# Changes to a minibinder against a DUF3764 protein

The target was a bacterial DUF3764 domain-containing protein.

Target sequence: MEIFFIAKFTCSYNEWKSVYDGDLELRKQFMKDDLVGKVNENTAMIKATITDPEKMEKVMSERIPEIAPKLGLEHEIYTLTKMNNE

Starting binder sequence: NMARIEITPDEVFIELGYSDKEDYEEMAPLAAEMAELLEEYGFDVDLELEENEEGTEFEIILEAEKKEN

Predicted complex (target, then binder):
């Protein structure tokens, strides 16, 4: 499953990226091949392949409340699905 | 830094301006993969990666519209 994230935060990009990079062991439980780009000092874009969507929901539901207040972090999540309802 | 991001089920518009080459070089591969995926998922995609003559300003423009077929 291919996902795009828009991460919005009130901290600096470098501060957000430091936390993101430090969470590698958590992320690899449910995603691979992530690419990260800086949009501006308060916004980043992430593209990733999700290997376990159920695990992603569980891990993120536990991790995001821990870090979001410190970073002012919110996500916009966009998924791509193939048109195979034909 | 100019940034305009508009995403709907049928349309993607992303316009990003950079004055830091490293930031541009980090985002450009992501934009290219996004463009490739959007084409695979049935969008008409136009990706522009531009640099000014002095190599001091960079722009990424990704436009995608869902095909109606």
């Amino acid at each position: 499953m291919e996902i795009f994230f828009i991460a919005k935060f009130t901290c600096s990009y470098n501060e957000w990226k430091s936390v993101y990079d430090g969470d590698l062991e958590l992320r690899k439980q449910f995603m691979k091949d992530d690419l990260v780009g800086k949009v501006n000092e308060n916004t980043a874009m992430i593209k990733a392949t999700i290997t376990d969507p159920e695990k992603m929901e569980k891990v993120m539901s536990e991790r995001i409340p821990e870090i979001a207040p410190k970073l002012g972090l919110e996500h916009e999540i966009y998924t791509l699905t193939k048109m195979n309802n034909e | 830094n100019m940034a305009r991001i508009e995403i709907t089920p049928d349309e993607v518009f992303i316009e990003l301006g950079y004055s830091d080459k490293e930031d541009y070089e980090e985002m450009a591969p992501l934009a290219a993969e996004m463009a490739e995926l959007l084409e695979e998922y049935g969008f008409d995609v136009d990706l522009e990666l531009e640099e000014n003559e002095e190599g001091t300003e960079f722009e990424i423009i990704l436009e995608a519209e869902k095909k109606e077929n």

All structures and binding outcomes here were computed, not measured.

## Round 1: L16→M + M34→Q + L37→Y

On the binder's helix, M34 lay against target F4, and L37 against target E2 and K47. L16, on its second strand, grazed target V39. Relative to the parent sequence, the changes were predicted to strongly disfavor complex formation. No reliable bound structure emerged, though a polar glutamine beside target F4 or a bulky tyrosine may have spoiled the helix's fit.

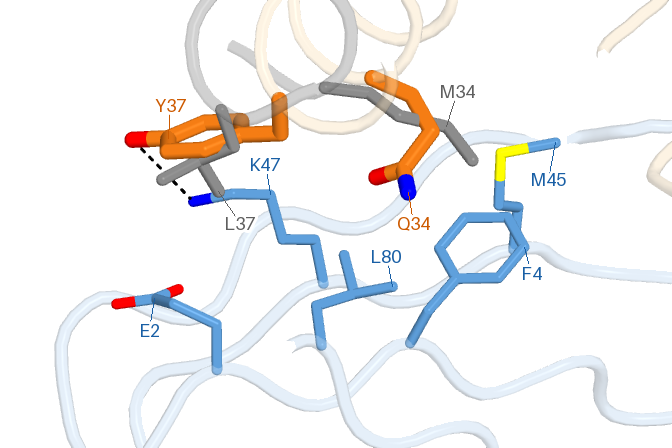
L37→Y and M34→Q, with old side chains in gray, new ones in orange, and target E2, F4, M45, K47 and L80 in blue. The close-ups each come from a single predicted structure, whose polar contacts are dashed; the text follows the consensus of the predictions, so the two can differ.

## Round 2: L16→T + E33→Y + L38→I

Binder E33 touched target L35 and formed a salt bridge with K47, while binder L16 and L38 grazed target V39 and L80, respectively. The resulting design was predicted to bind far more loosely than the parent sequence. It could not be placed confidently on the target, leaving the cause unresolved.

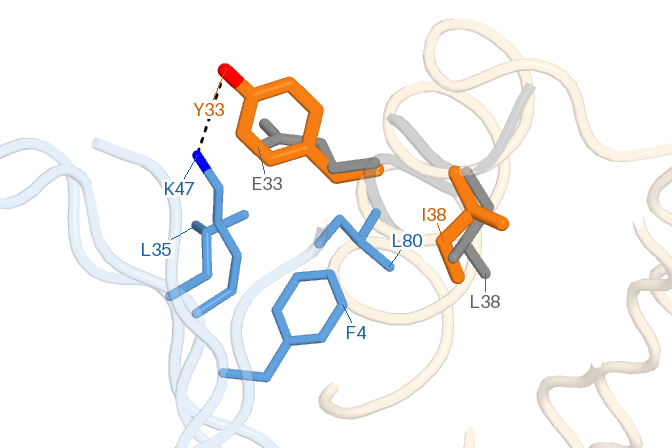
E33→Y and L38→I beside target F4, L35, K47 and L80.

## Round 3: A3→L + I5→T + Y18→W

On the binder's strands, A3 skimmed target V39 and N40, I5 rested on target I6 and V39, and Y18 hydrogen-bonded to the backbone of target K38. The changes made the modelled interaction weaker. Binder L3 now met target V39, and W18 bonded to the backbone of both target K38 and V39, but T5 only brushed target I6. Lost hydrophobic packing at position 5 probably outweighed the additions.

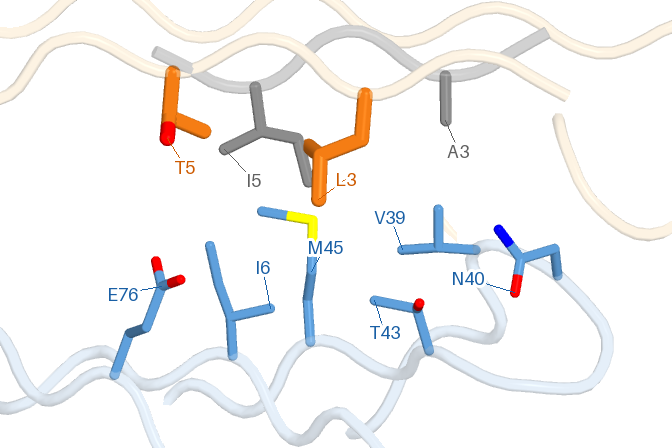
I5→T and A3→L near target I6, V39, N40 and M45.

## Round 4: I7→L + M34→W + L38→V

Binder I7 contacted target Y78, M34 contacted target F4, and L38 just reached target L80. As a result of these changes, much predicted affinity was lost. Each new side chain kept the same partner, although binder E26 lost its hydrogen bond to target Y13 and M27 left target K38. The contacts explained little, but tryptophan may have crowded the helix.

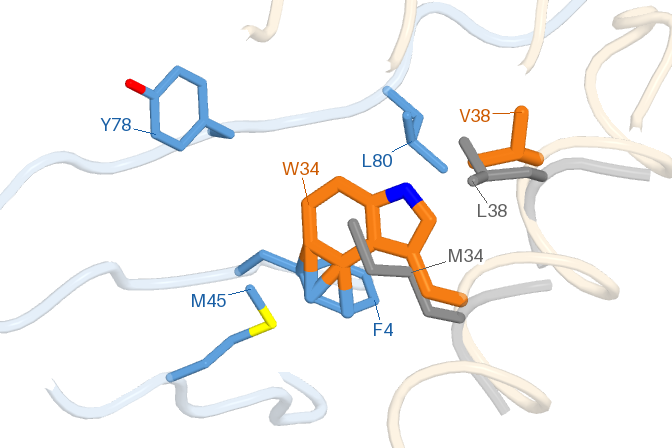
M34→W and L38→V with target F4, M45, Y78 and L80.

## Round 5: A3→K + E33→A

Binder A3 sat at the fringe of target V39 and N40, while E33 touched target L35 and paired with K47. Relative to the parent sequence, the changes seemed to leave predicted complex formation about the same, and were not kept. Binder K3 reached target V39, and A33 touched target K47 without a charge pair. The salt bridge looked dispensable, unless K3 compensated for it.

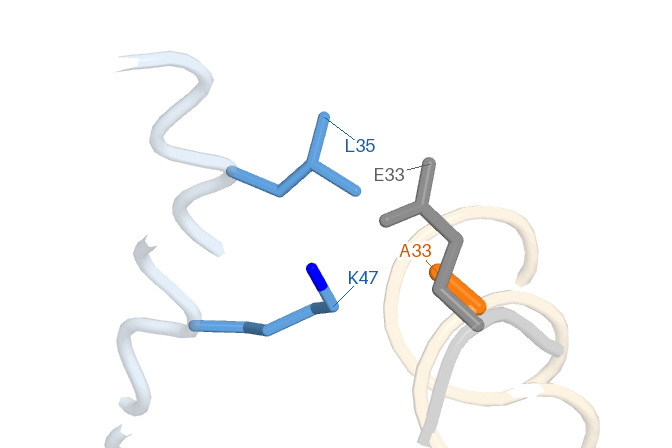
E33→A beside target L35 and K47.

## Round 6: N1→L + D23→N + M27→I

Binder N1 hydrogen-bonded to the backbone of target V39, D23 formed a salt bridge with target K38, and M27 spanned target G37, K38, V39 and M45. This variant was computed to be a looser binder than the parent sequence. L1 made no lasting contact, N23 touched target K38 without the salt bridge, and I27 reached only target G37 and M45. The missing charge and the shorter, branched side chain were both plausible costs.

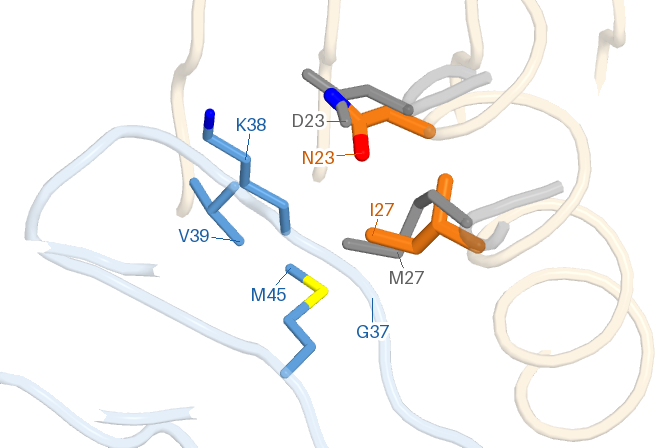
M27→I and D23→N against target G37, K38, V39 and M45.

## Round 7: M27→W + L37→H

Binder M27 covered target G37 to V39 and M45, and L37 leaned on target E2 and K47. Relative to the parent sequence, the pair made the predicted interaction much weaker. Yet W27 added hydrogen bonds to the backbone of target G37 and K38, and H37 bonded to target K47, while binder Y41 lost target K82. The contacts did not account for so large a decline.

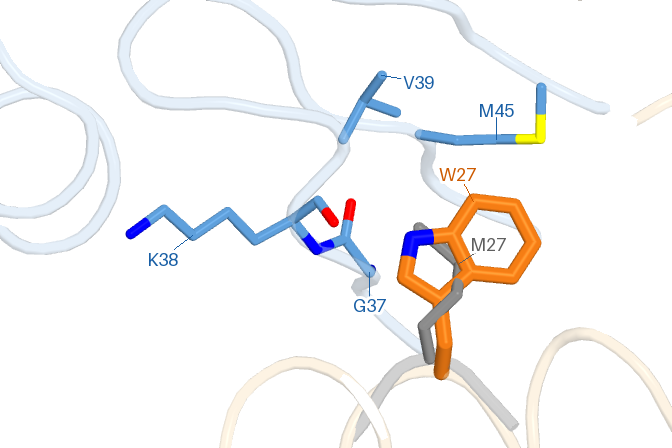
M27→W over target G37, K38, V39 and M45.

## Round 8: L16→G + D23→F

Binder L16 lightly touched target V39, and D23 paired with the charge of target K38. With these changes, predicted affinity was lost. G16 had no stable contact, F23 lay against target Y13 and K38, and binder E26 let go of target Y13, V36 and G37. Aromatic packing may have been a poor substitute for the salt bridge, and glycine may have loosened the strand.

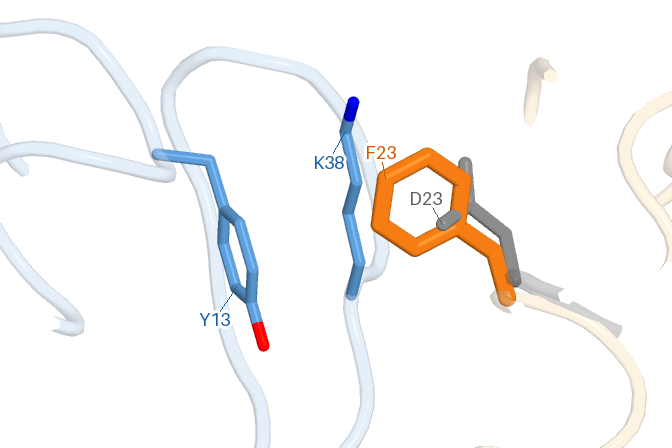
D23→F beside target Y13 and K38.

## Round 9: M27→Q + M34→W

Binder M27 lay across target G37 to V39 and M45, and M34 met target F4. Compared with the parent sequence, replacing both methionines was predicted to disfavor complex formation heavily. No dependable complex was obtained. Added polarity at 27 or added bulk at 34 could have disrupted the hydrophobic face of the helix.

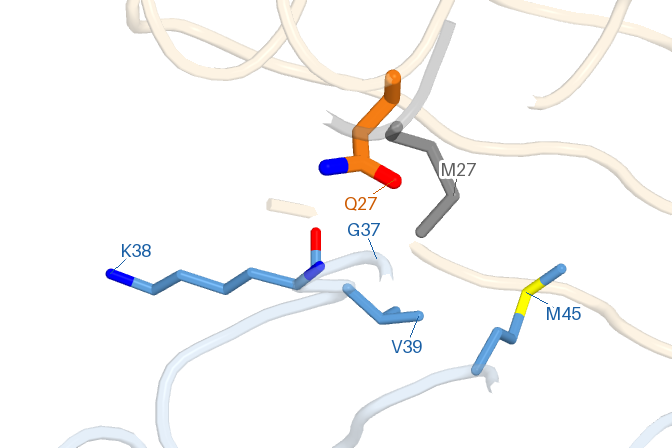
M27→Q with target G37, K38, V39 and M45.

## Round 10: N1→S + L37→T

Binder N1, at the chain's start, bonded to the backbone of target V39, and L37 contacted target E2 and K47. The result was predicted to be a tighter binder, and became the parent sequence. S1 had no persistent contact, and T37 stayed against target E2. Binder M34 gained target M45, and E33 traded its salt bridge with target K47 for packing. A small polar residue may have suited the charged surroundings of position 37, although neither change was tested alone.

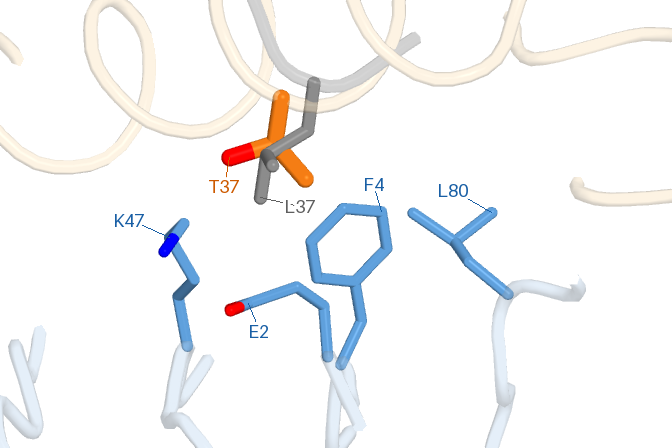
L37→T among target E2, F4, K47 and L80.

## Round 11: S19→T + P29→E + E33→S

Binder S19, in a loop, had no steady partner. In the helix, P29 grazed target L35, and E33 lay on target L35 and K47. The changes made the predicted interaction stronger, and all were carried into the parent sequence. T19 remained free, E29 settled against target L35, and S33 hydrogen-bonded to target K47, while binder E26 lost its bond to target Y13. Removing proline may have steadied the helix, and serine apparently sufficed as a partner for the lysine.

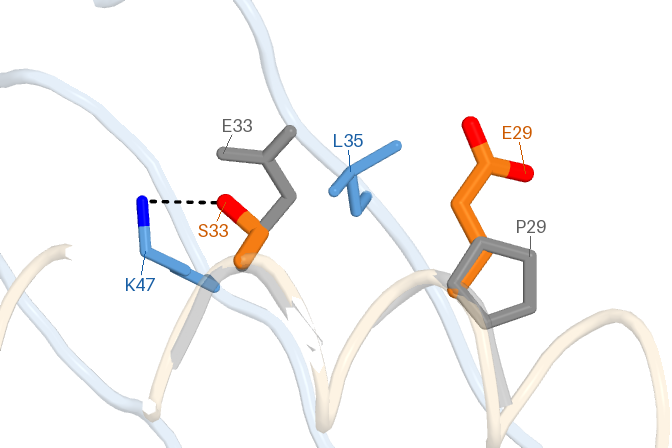
E33→S and P29→E next to target L35 and K47.

## Round 12: L16→M + E26→R + L30→M

Binder L16 and E26 skimmed target V39 and V36, respectively, whereas L30 nestled among target L35, V36, M45, I46 and K47. The changes brought a large loss of predicted affinity. M30 kept those neighbors, M16 pressed on target V39, and R26 stayed marginal, but binder M27 lost target M45 and E29 lost target L35. Longer side chains may have nudged the helix out of position.

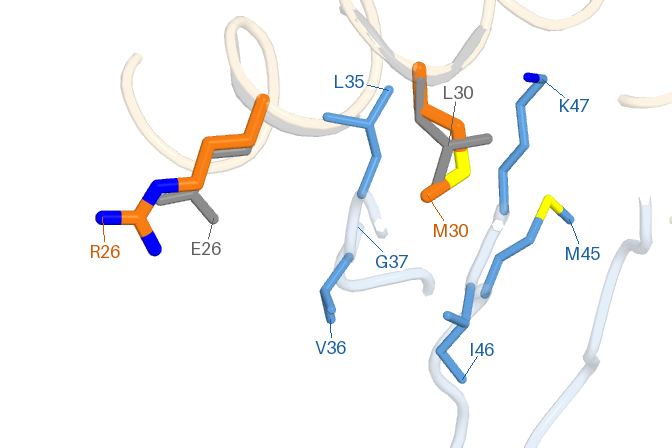
L30→M and E26→R near target L35, V36, M45, I46 and K47.

## Round 13: I14→R + L30→V

Binder I14, on the second strand, touched target M45, as did L30 within its broader patch. Relative to the parent sequence, the changes seemed to sharply disfavor the modelled complex. The binder shifted on the target, R14 found no stable partner, and V30 lost target I46 and K47. A charge introduced near target M45 and a shortened central side chain probably both hurt.

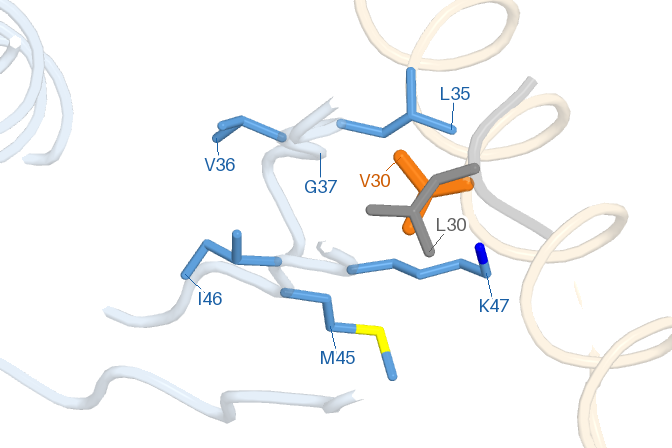
L30→V facing target L35, V36, M45, I46 and K47.

## Round 14: I5→L + E26→W + S33→W

Binder I5 contacted target I6, V39 and M45, E26 brushed target V36, and S33 hydrogen-bonded to target K47. This design was expected to bind far more loosely than the parent sequence. L5 and W26 kept the old contacts, while W33 lay against target F4 and K47. That lysine lost its hydrogen bonds to binder positions 33 and 37 and its packing with L30, suggesting crowding by the large ring.

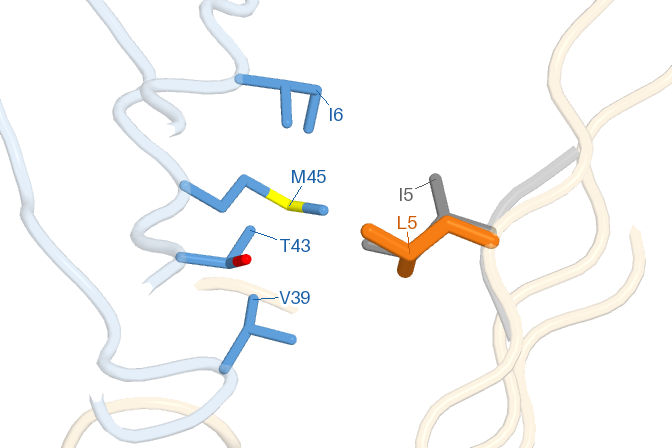
I5→L with target I6, V39, T43 and M45.

## Round 15: L30→V + M34→W

Binder L30 bridged the target strands carrying L35 and M45, and M34 rested on target F4. The pair made the computed interaction weaker than that of the parent sequence. V30 retained only target L35 and V36, while W34 touched target F4 and K47. Valine again looked too short to fill the site.

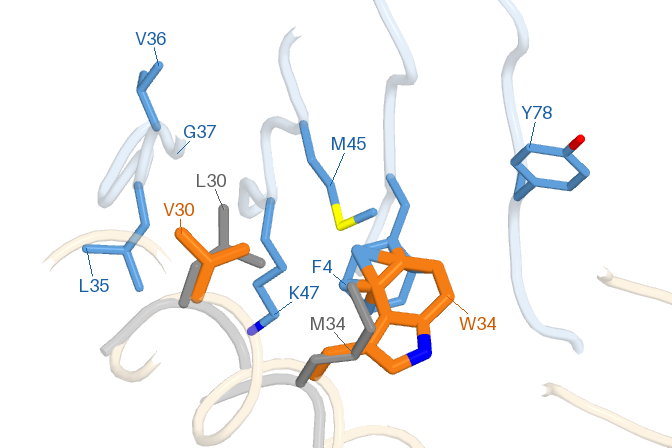
L30→V and M34→W beside target F4, L35, V36, M45 and K47.

## Round 16: L30→N + T37→V

Binder L30 occupied the patch around target L35 and M45, while T37 touched target E2 and K47 and, in this parent sequence, hydrogen-bonded to the latter. As a result of the changes, predicted affinity fell. N30 bonded to the backbone of target L35 and M45 but packed only against L35. V37 touched target E2 and L80, with no hydroxyl to offer K47. The new hydrogen bonds probably did not repay the lost hydrophobic burial.

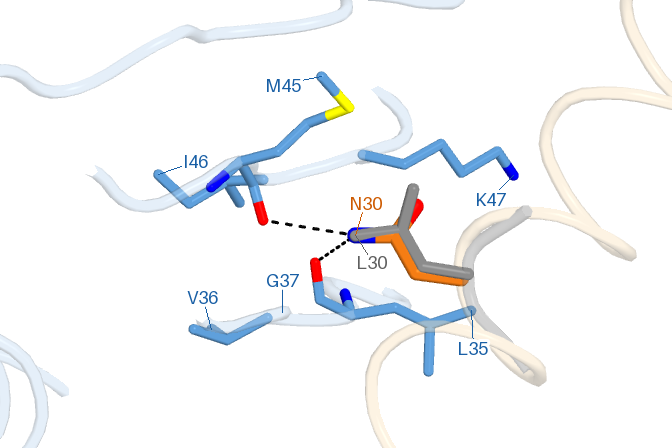
L30→N among target L35, V36, M45, I46 and K47.

## The best design and what the target favors

The best design by prediction came from round 11 and carried N1→S + S19→T + P29→E + E33→S + L37→T.

Final binder sequence: SMARIEITPDEVFIELGYTDKEDYEEMAELAASMAETLEEYGFDVDLELEENEEGTEFEIILEAEKKEN

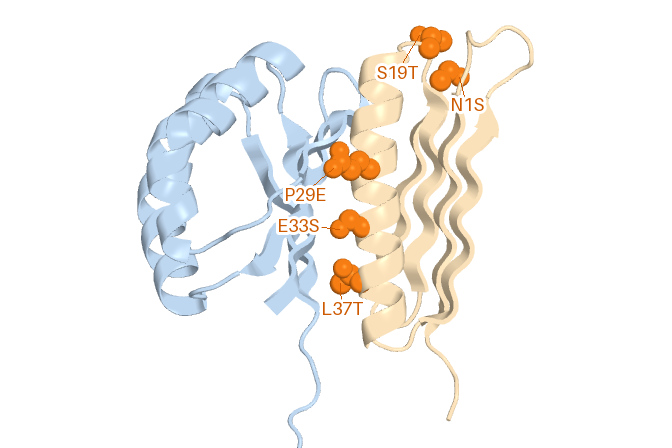
The final complex, with the target in pale blue, the binder in pale orange, and side chains that differ from the start as orange spheres.

The predictions favored a hydrophobic helix face laid across the target's strands: binder L30 between target L35 and M45, a flexible M27 over target G37 to V39, and M34 on target F4. Binder I5, I7 and I14 added nonpolar packing from the strands, and L38 and Y41 covered target L80. Around this core, the favored design held target K38 through an acidic D23 and a backbone hydrogen bond from Y18. It offered target K47 small hydroxyl side chains at 33 and 37, and had glutamate in place of proline at 29.

Because changes always came in groups, each preference remained an inference. The predictions disfavored designs with large rings at binder positions 27, 33, 34 or 37, polar or charged replacements at 5, 14, 27, 30 or 34, no acid at 23, or any tested substitute for L16 or L30. Extra hydrogen bonds did not rescue designs that altered the hydrophobic core.